Antibody mutations at the surface of a DUF86 protein

The target is a bacterial DUF86 domain-containing protein.

Target sequence: MRTDRLYLADITEAAEDIQRFIGTTTENEFVGHDMMKSAVLQKLMVIGEAASRISAELTARHPEIPWRDIAGFRNIAVHAYFSVDWRIVWATATKDVPALAEQILALQH

Starting antibody Fv: VH: EVQLVESGGGLVQPGGSLRLSCAASGFLFKLYGMHWVRQAPGKGLEWVASINFLINKRYYADSVKGRFTISADTSKNTAYLQMNSLRAEDTAVYYCARAQEIDDDGSYSLAYWGQGTLVTVSS VL: DIQMTQSPSSLSASVGDRVTITCRASQSIGNELAWYQQKPGKAPKLLIYSASSLQSGVPSRFSGSRSGTDFTLTISSLQPEDFATYYCQQDYSPKPTFGQGTKVEIK

Predicted complex (target, then binder):
Amino acid sequence: MRTDRLYLADITEAAEDIQRFIGTTTENEFVGHDMMKSAVLQKLMVIGEAASRISAELTARHPEIPWRDIAGFRNIAVHAYFSVDWRIVWATATKDVPALAEQILALQH
Amino acid sequence: EVQLVESGGGLVQPGGSLRLSCAASGFLFKLYGMHWVRQAPGKGLEWVASINFLINKRYYADSVKGRFTISADTSKNTAYLQMNSLRAEDTAVYYCARAQEIDDDGSYSLAYWGQGTLVTVSS
Amino acid sequence: DIQMTQSPSSLSASVGDRVTITCRASQSIGNELAWYQQKPGKAPKLLIYSASSLQSGVPSRFSGSRSGTDFTLTISSLQPEDFATYYCQQDYSPKPTFGQGTKVEIK
């Protein structure tokens, strides 16, 4: 069984990968970039799956972190390609994910 | 702690307009749909409108289609219901609600509700 | 639109009674049905989702079941706090509809 520490690391690593994939890309460029969109979705799925496996003990100690919302990132990926608003995916990847990664890193210290 | 707070209800004449607001907190607003449900005095629950941000879809009950518009400002975590051409039968308490999970396959089990705001349409 | 027919419209019961409320869909909706409790002056509270799944924090005396297009909410041993109005709701379509409600009153 993976420990919470390993799942937290999976989240922060996937968040770093999203930043690396996007680089200096703009929102308009992202919306038209099929390979990048697919890569970002895969990392959102990793973040969601790892968050869903975090112990109830840890999530209870840190109610300020929206663990259920983070776990729900998986649902974006399941249905994203044919029906999603890619500007919502962009905002999640560029604003929510970095903010959450900062909170997650604080837990590791 | 998911919180939903409606505002903007009041007394309005038939044919008038009113805009309701639903201020949301405690969750990643743009990943969930928002729903409006109303209840006329002494009556049951009636779904009014929904917005699903993730798939960019809006839905309306036949009784309000063409008169009401659901919208949101995701930067303010606020959903709106613009009500035009109001009729006496629109008198109700209006609730905003959110589904239990992020789920884009059409499931609308409404786990979180606001306190409601009263709209009275009368001369 | 999908019509939800709820029965009875009201019932009287005593503390400790087993109570059943039924809801019938006008078409097949699978397990896409929720049950709500509402007390006067309050917003509805989700009890059951997906026909039979108990919402977190809801006592285990509440249960839901399905037979075809017929759905049942059961309260196995009625408590004083259970006197309320109950609604079913289909969540199969993007235009959800509610049953008319069942008022459960103290005998």

Every structure and outcome here comes from a computer prediction, and none has been confirmed by experiment.

Round 1 tries H:L28A in CDR-H1. (H: and L: mark the antibody's heavy and light chains, unprefixed residues are the target's, and each chain is numbered sequentially.) The starting antibody cannot be placed reliably on the target, so H:Leu28 has no assignable partners. The mutant scores below the start, which remains the incumbent, the best design so far. Its placement is also uncertain, leaving the loss unexplained.

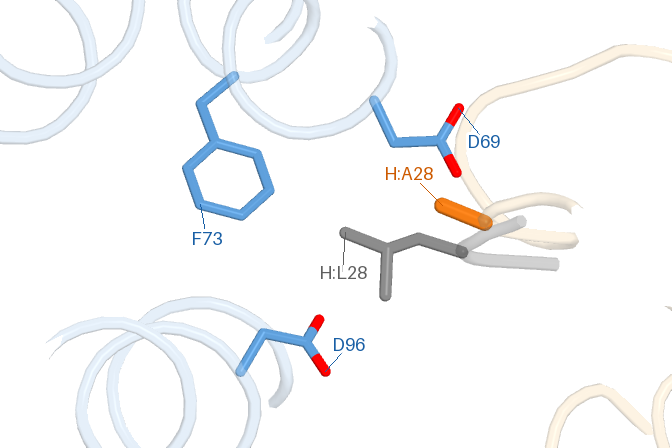
H:L28A with target Asp69, Phe73 and Asp96, showing the old side chain in gray, the new in orange and the target's residues in blue. Only one of the repeated predictions is pictured each time, with dashes for its possible hydrogen bonds; the text counts only contacts that most of the models share.

Round 2 combines H:F27A/L28F in CDR-H1 with H:R98V/D104Q in CDR-H3, again with no known contacts to go on. The result is a predicted loss. No dependable pose emerges to show why, and the start is retained.

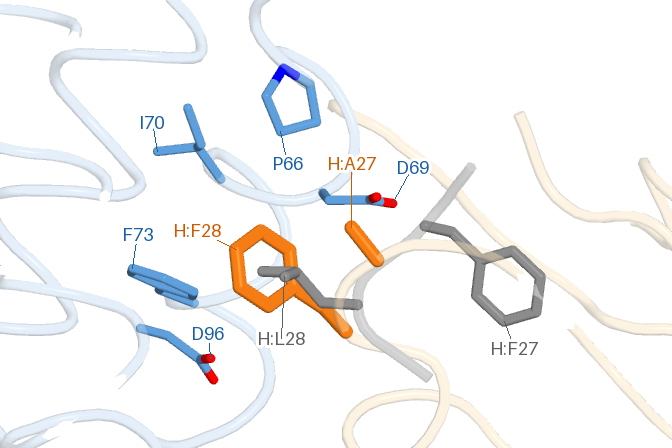
H:F27A/L28F near target Pro66, Asp69, Ile70, Phe73 and Asp96.

Round 3 makes H:K30Y/I102P, replacing a CDR-H1 lysine and a CDR-H3 isoleucine whose partners are likewise unknown. The modelled interface improves, and this becomes the incumbent. The antibody now has a defined pose. H:Tyr30 rests against Ile88 and Asp96 and hydrogen bonds to Thr92 and Asp96, while H:Pro102 lies on Arg68 and Gly72, with a backbone hydrogen bond to Asn75. Tyrosine plausibly suits this partly greasy, partly polar patch, and proline may stiffen its loop where the target's glycine leaves room. Neither can be credited alone.

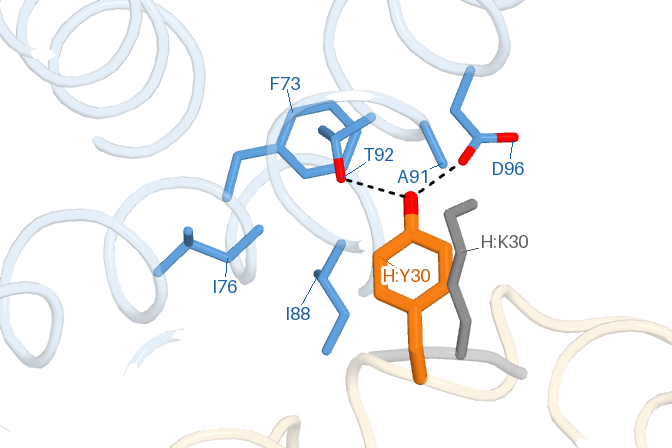
H:K30Y among target Phe73, Ile76, Ile88, Thr92 and Asp96.

Round 4 tests H:L28I/Y30F. H:Leu28 lies against Asp69, Phe73 and Asp96, with a backbone hydrogen bond to Asp69, and H:Tyr30 bonds to Thr92 and Asp96. The pair is predicted to be harmless but brings no gain, so the incumbent stays. H:Ile28 loses Asp96, and H:Phe30 gives up the hydrogen bonds while touching Ile76 and Ile88. Hydrophobic packing by the ring may make up for the missing hydroxyl.

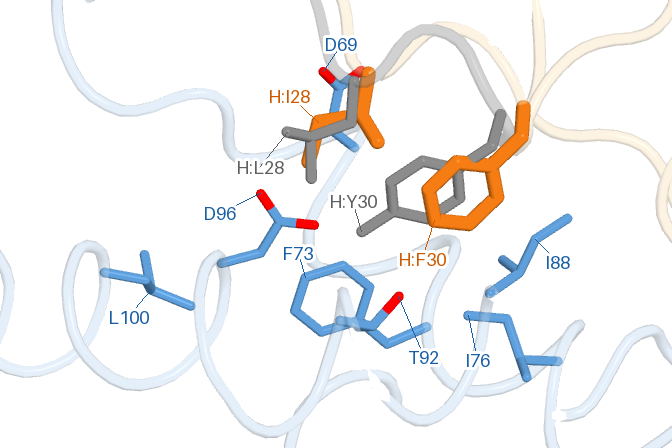
H:L28I/Y30F with target Asp69, Phe73, Ile76, Ile88, Thr92 and Asp96.

Round 5 introduces H:F27L/L31P/L54V/D105I. H:Leu31 nestles against Asp69, Phe73 and Ile76, and H:Leu54 in CDR-H2 meets Asn75. H:Phe27 only grazes Asp69, as H:Asp105 does His79. The variant scores far below the incumbent and is dropped. It no longer has a reliable pose. H:Pro31 is a reasonable suspect, since it removes a well-packed leucine and constrains the backbone, but the other mutations could contribute.

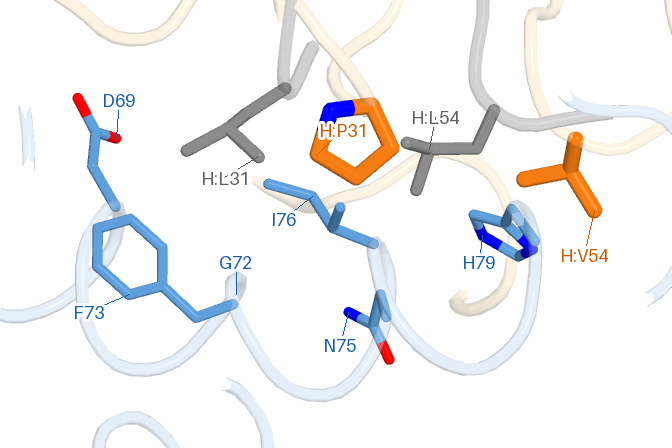
H:L31P/L54V beside target Asp69, Phe73, Asn75 and Ile76.

Round 6 brings H:R58K in CDR-H2 and H:D103T/S107K/A111E in CDR-H3. Of the old residues, only H:Asp103 consistently reaches the target, through a backbone hydrogen bond to Asn75. This is a predicted gain, and all four mutations carry forward. H:Thr103 keeps that bond, the new lysines make no lasting contact, and H:Glu111 forms a salt bridge with Arg68. Around that arginine, H:Gln100 gains a backbone hydrogen bond, H:Glu101 loses its packing, and the like-charged H:Arg98 comes close. The new charge pairing is the likeliest benefit, though it is not tested alone.

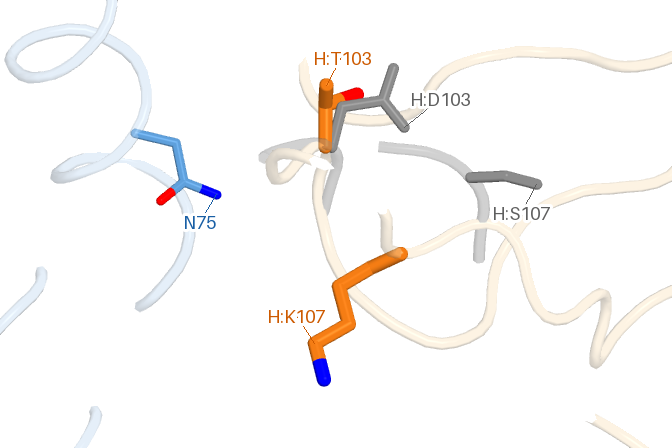
H:D103T/S107K with target Asn75.

Round 7 applies H:Y30S/Y32H/E101Q/T103A. H:Tyr30 spans Ile88, Thr92 and Asp96, H:Tyr32 hydrogen bonds to Asp69, H:Glu101 brushes Arg68, and H:Thr103 bonds to Asn75. The modelled interface deteriorates sharply, and the set is discarded. H:His32 still bonds to Asp69, but H:Ser30 and H:Ala103 only skim the surface and H:Gln101 disengages. H:Pro102 also lifts off Arg68 and Gly72. Serine is probably too small to replace the ring, although the damage is spread across several positions.

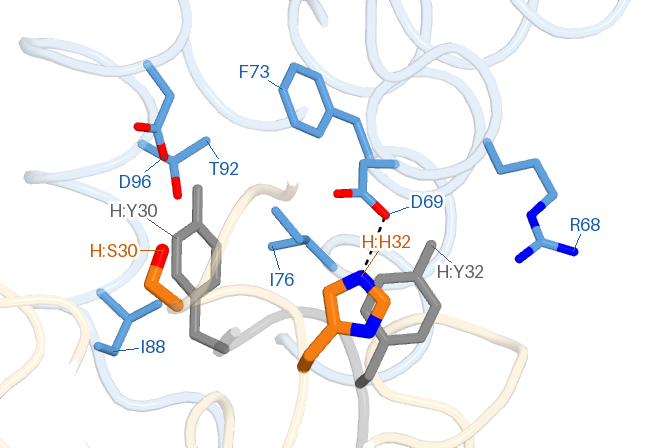
H:Y30S/Y32H with target Arg68, Asp69, Ile88, Thr92 and Asp96.

Round 8 restores starting residues with H:Y30K/P102I/T103D and adds L:D91Y in CDR-L3. This alters the tyrosine at Ile88, Thr92 and Asp96, the proline on Arg68 and Gly72, and the threonine at Asn75, while L:Asp91 has no regular partner. The variant scores below the incumbent and is set aside. H:Lys30 touches Ala91 and forms a salt bridge with Asp96, H:Ile102 retains only Gly72, and neither H:Asp103 nor L:Tyr91 engages. The salt bridge apparently cannot repay the lost packing and hydrogen bonds.

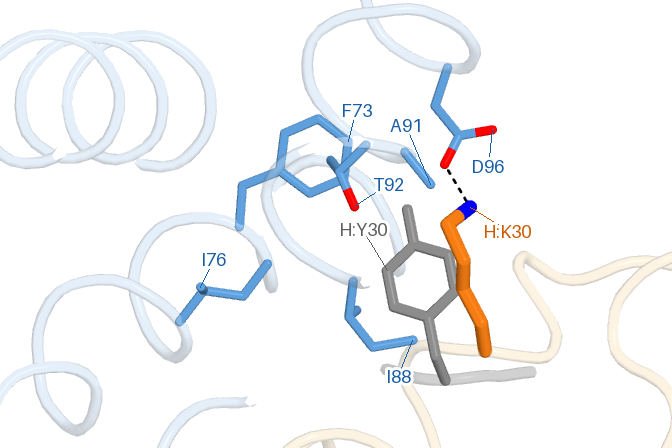
H:Y30K near target Ile88, Ala91, Thr92 and Asp96.

Round 9 makes H:D104T, at a CDR-H3 aspartate with no persistent contact. The prediction is essentially unchanged, and the aspartate stays. H:Thr104 just brushes His79, probably too lightly to matter.

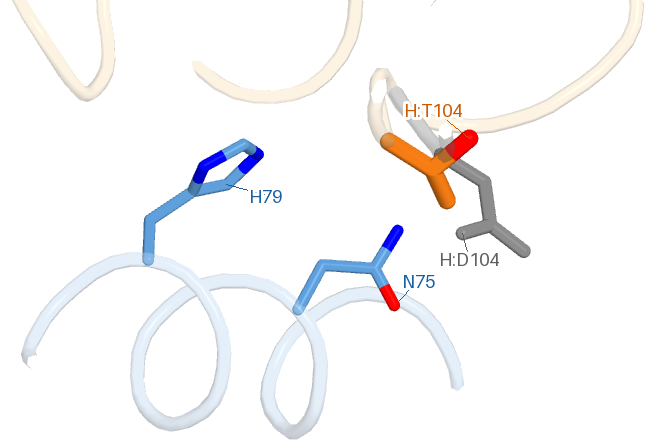
H:D104T with target Asn75 and His79.

Round 10 turns to CDR-L1 with L:G30S, where the glycine has no stable partner on the target. The mutation is predicted to be harmless but is not adopted. Serine finds no partner either, suggesting that this position lies outside the interface.

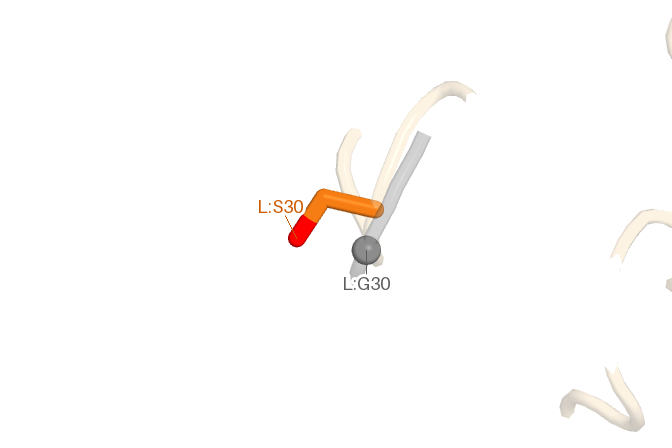
L:G30S, with no target residue close enough to draw.

Round 11 pairs H:L28E/L54F. H:Leu28 sits against Asp69, Phe73 and Asp96, and H:Leu54 against Asn75 and His79. A large predicted loss follows, and both leucines are kept. The mutant cannot be placed with confidence. A glutamate between target aspartates would plausibly be repelled, though the bulkier H:Phe54 may share the blame.

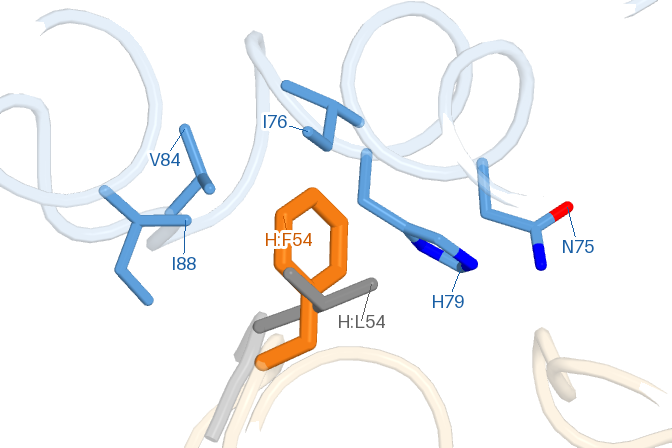
H:L54F among target Asn75, Ile76, His79, Val84 and Ile88.

Round 12 tries H:F53P in CDR-H2, where the phenylalanine makes only glancing contact with Ile88. The mutation is predicted to be helpful and joins the incumbent. H:Pro53 touches Ile88 just as lightly, but its neighbours gain packing, H:Leu54 on Val84 and H:Ile55 on Ser83. This single mutation earns the credit, and its effect seems indirect: proline may shape CDR-H2 so that those neighbours meet the target's loop.

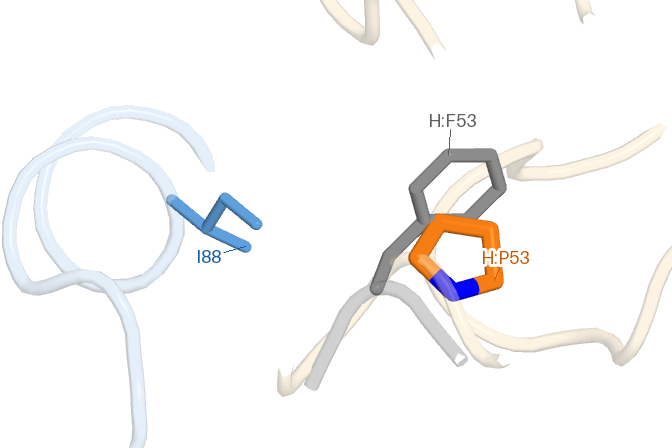
H:F53P beside target Ile88.

Round 13 tests H:Y30H/E111W. H:Tyr30 packs against Ile88, Thr92 and Asp96 and bonds to the latter two, while H:Glu111 pairs with Arg68. The design scores far below the incumbent, which stands. H:His30 keeps Ile88 and the Thr92 bond but loses Asp96, and H:Trp111 makes no sustained contact. A smaller ring and a missing salt bridge could both be costly.

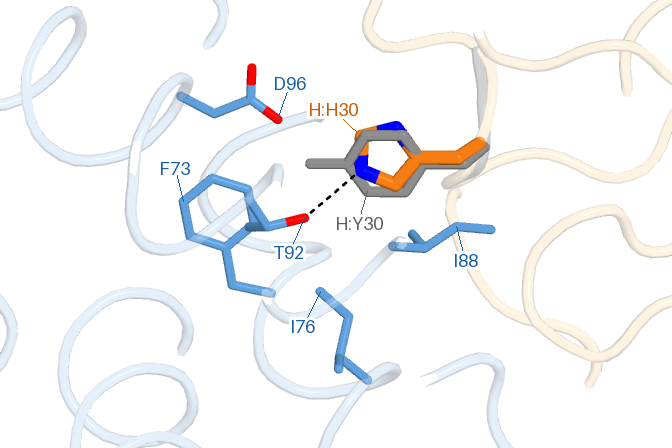
H:Y30H with target Phe73, Ile76, Ile88, Thr92 and Asp96.

Round 14 makes H:Y32Q/P102V. H:Tyr32 leans on Asp69 and hydrogen bonds to it, and H:Pro102 covers Arg68 and Gly72. The pair is predicted to be very harmful and is rejected. No trustworthy pose remains to inspect, but swapping both rings for less constrained residues may loosen the fit along this target helix.

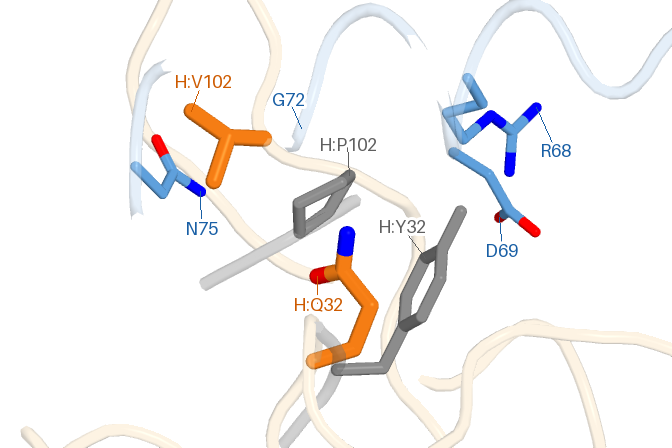
H:Y32Q/P102V laid onto the earlier design's pose, with target Arg68, Asp69, Gly72 and Asn75.

Round 15 combines H:F27L/L54F/I55M/E101S. H:Phe27 grazes Asp69, H:Leu54 contacts Ile76 and Val84, and H:Ile55 contacts His79 and Ser83. H:Glu101 by now packs against Arg68 and forms a salt bridge with it. The modelled interface deteriorates greatly, so nothing carries forward. H:Leu27 remains marginal and H:Phe54 adds Asn75, but H:Met55 loses Ser83 and H:Ser101 leaves Arg68. The lost charge pair is a plausible cause. However, both variants carrying H:Phe54 have fared badly, so its extra contact need not mean a better fit.

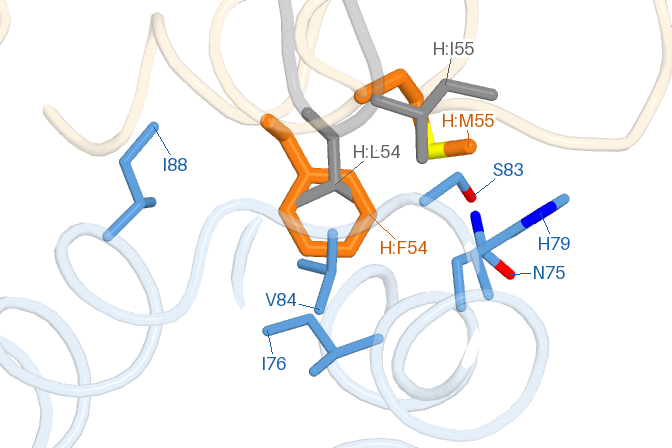
H:L54F/I55M with target Asn75, Ile76, His79, Ser83 and Val84.

Round 16 introduces H:Y30W/L31I/Y32R/R98K. H:Tyr30 occupies its patch at Ile88, Thr92 and Asp96, H:Leu31 touches Asp69, Gly72, Phe73 and Ile76, H:Tyr32 bonds to Asp69, and H:Arg98 sits near Arg68. The predicted loss is large, and the incumbent holds. H:Trp30 reaches Phe73 and Ile76 but drops the Thr92 bond, while H:Ile31 loses those same hydrophobic partners. H:Arg32 forms a salt bridge with Asp69 yet brings positive charge near Arg68, and H:Lys98 is out of contact. Tryptophan may crowd its neighbour and the arginines may repel, but these effects cannot be separated.

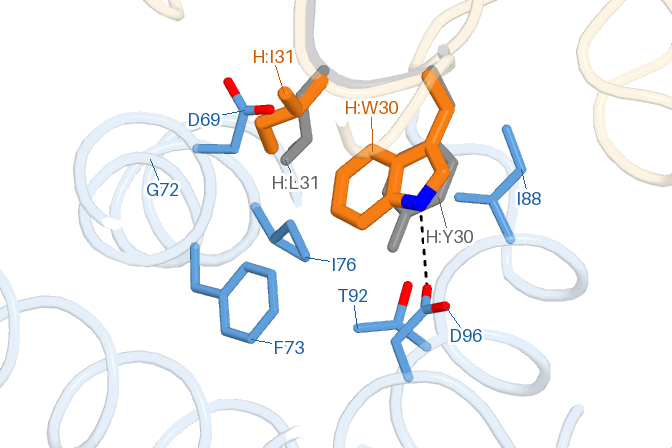
H:Y30W/L31I among target Asp69, Phe73, Ile76, Ile88, Thr92 and Asp96.

Round 17 applies H:Y108S/S109A to CDR-H3 residues that make no consistent target contact. It scores about level with the incumbent and is not taken up. The smaller replacements also stay clear of the target, so these side chains seem to contribute little.

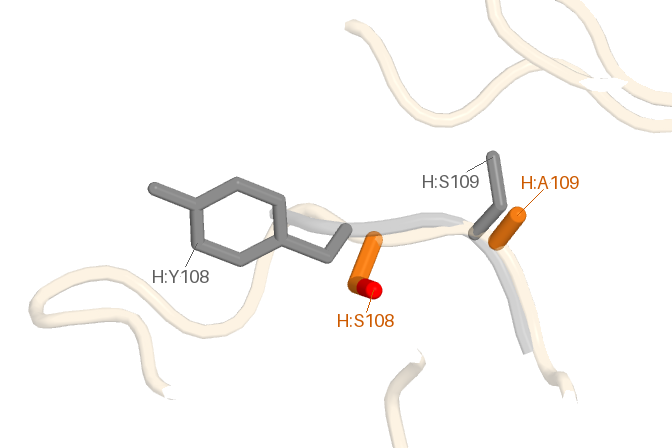
H:Y108S/S109A, with no target residue near enough to show.

Round 18 repeats H:D104T, now that H:Asp104 rests against His79. The outcome is again neutral, and the aspartate remains. H:Thr104 gives up His79 and only skims Asn75, which suggests that this packing is dispensable.

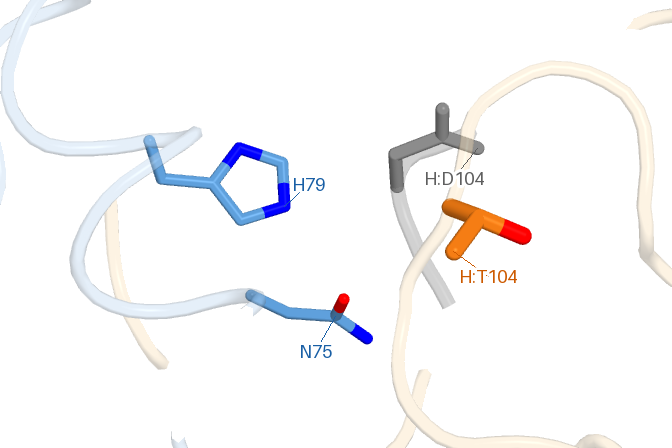
H:D104T beside target Asn75 and His79.

The best design overall is the incumbent from round 12, carrying H:K30Y/F53P/R58K/I102P/D103T/S107K/A111E and an unchanged light chain. It scores far above the start, although its interface is predicted with only moderate confidence.

Final design: VH: EVQLVESGGGLVQPGGSLRLSCAASGFLFYLYGMHWVRQAPGKGLEWVASINPLINKKYYADSVKGRFTISADTSKNTAYLQMNSLRAEDTAVYYCARAQEPTDDGKYSLEYWGQGTLVTVSS VL: DIQMTQSPSSLSASVGDRVTITCRASQSIGNELAWYQQKPGKAPKLLIYSASSLQSGVPSRFSGSRSGTDFTLTISSLQPEDFATYYCQQDYSPKPTFGQGTKVEIK

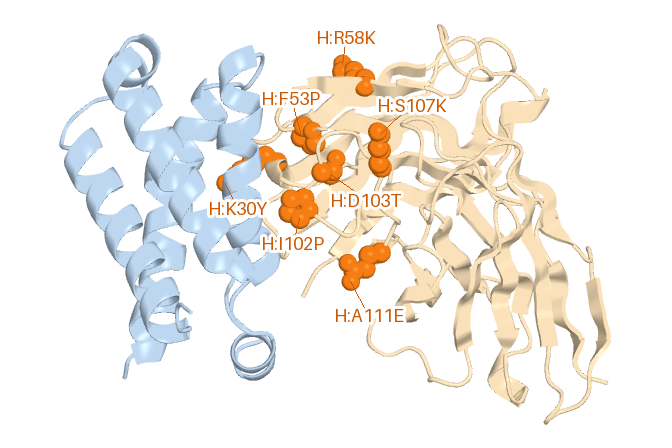
The whole final complex, with the target in pale blue, the antibody in pale orange and side chains that differ from the start as orange spheres.

The predictions favor a binder that lays hydrophobic side chains across the target's helices and offers acids to Arg68, here entirely from the heavy chain. In CDR-H1, that means an aliphatic residue like H:Leu28 against Phe73, H:Leu31 against Phe73 and Ile76, and H:Tyr32 bonding to Asp69. Beside Ile88 they favor H:Tyr30, with phenylalanine tolerated alongside H:Ile28. In CDR-H2, H:Pro53 appears to position H:Leu54 and H:Ile55 at Val84 and Ser83. In CDR-H3, compact H:Pro102 fits over Gly72, while H:Glu101 and H:Glu111 pair with Arg68.

The warnings mostly come from combined mutations and are less certain. The predictions disfavor shrinking H:Leu28 or making it acidic, replacing H:Tyr30 with serine, lysine, histidine or tryptophan, and enlarging H:Leu54 to phenylalanine. They also count against disturbing H:Leu31, H:Tyr32 or H:Pro102, and against removing the glutamates that face Arg68.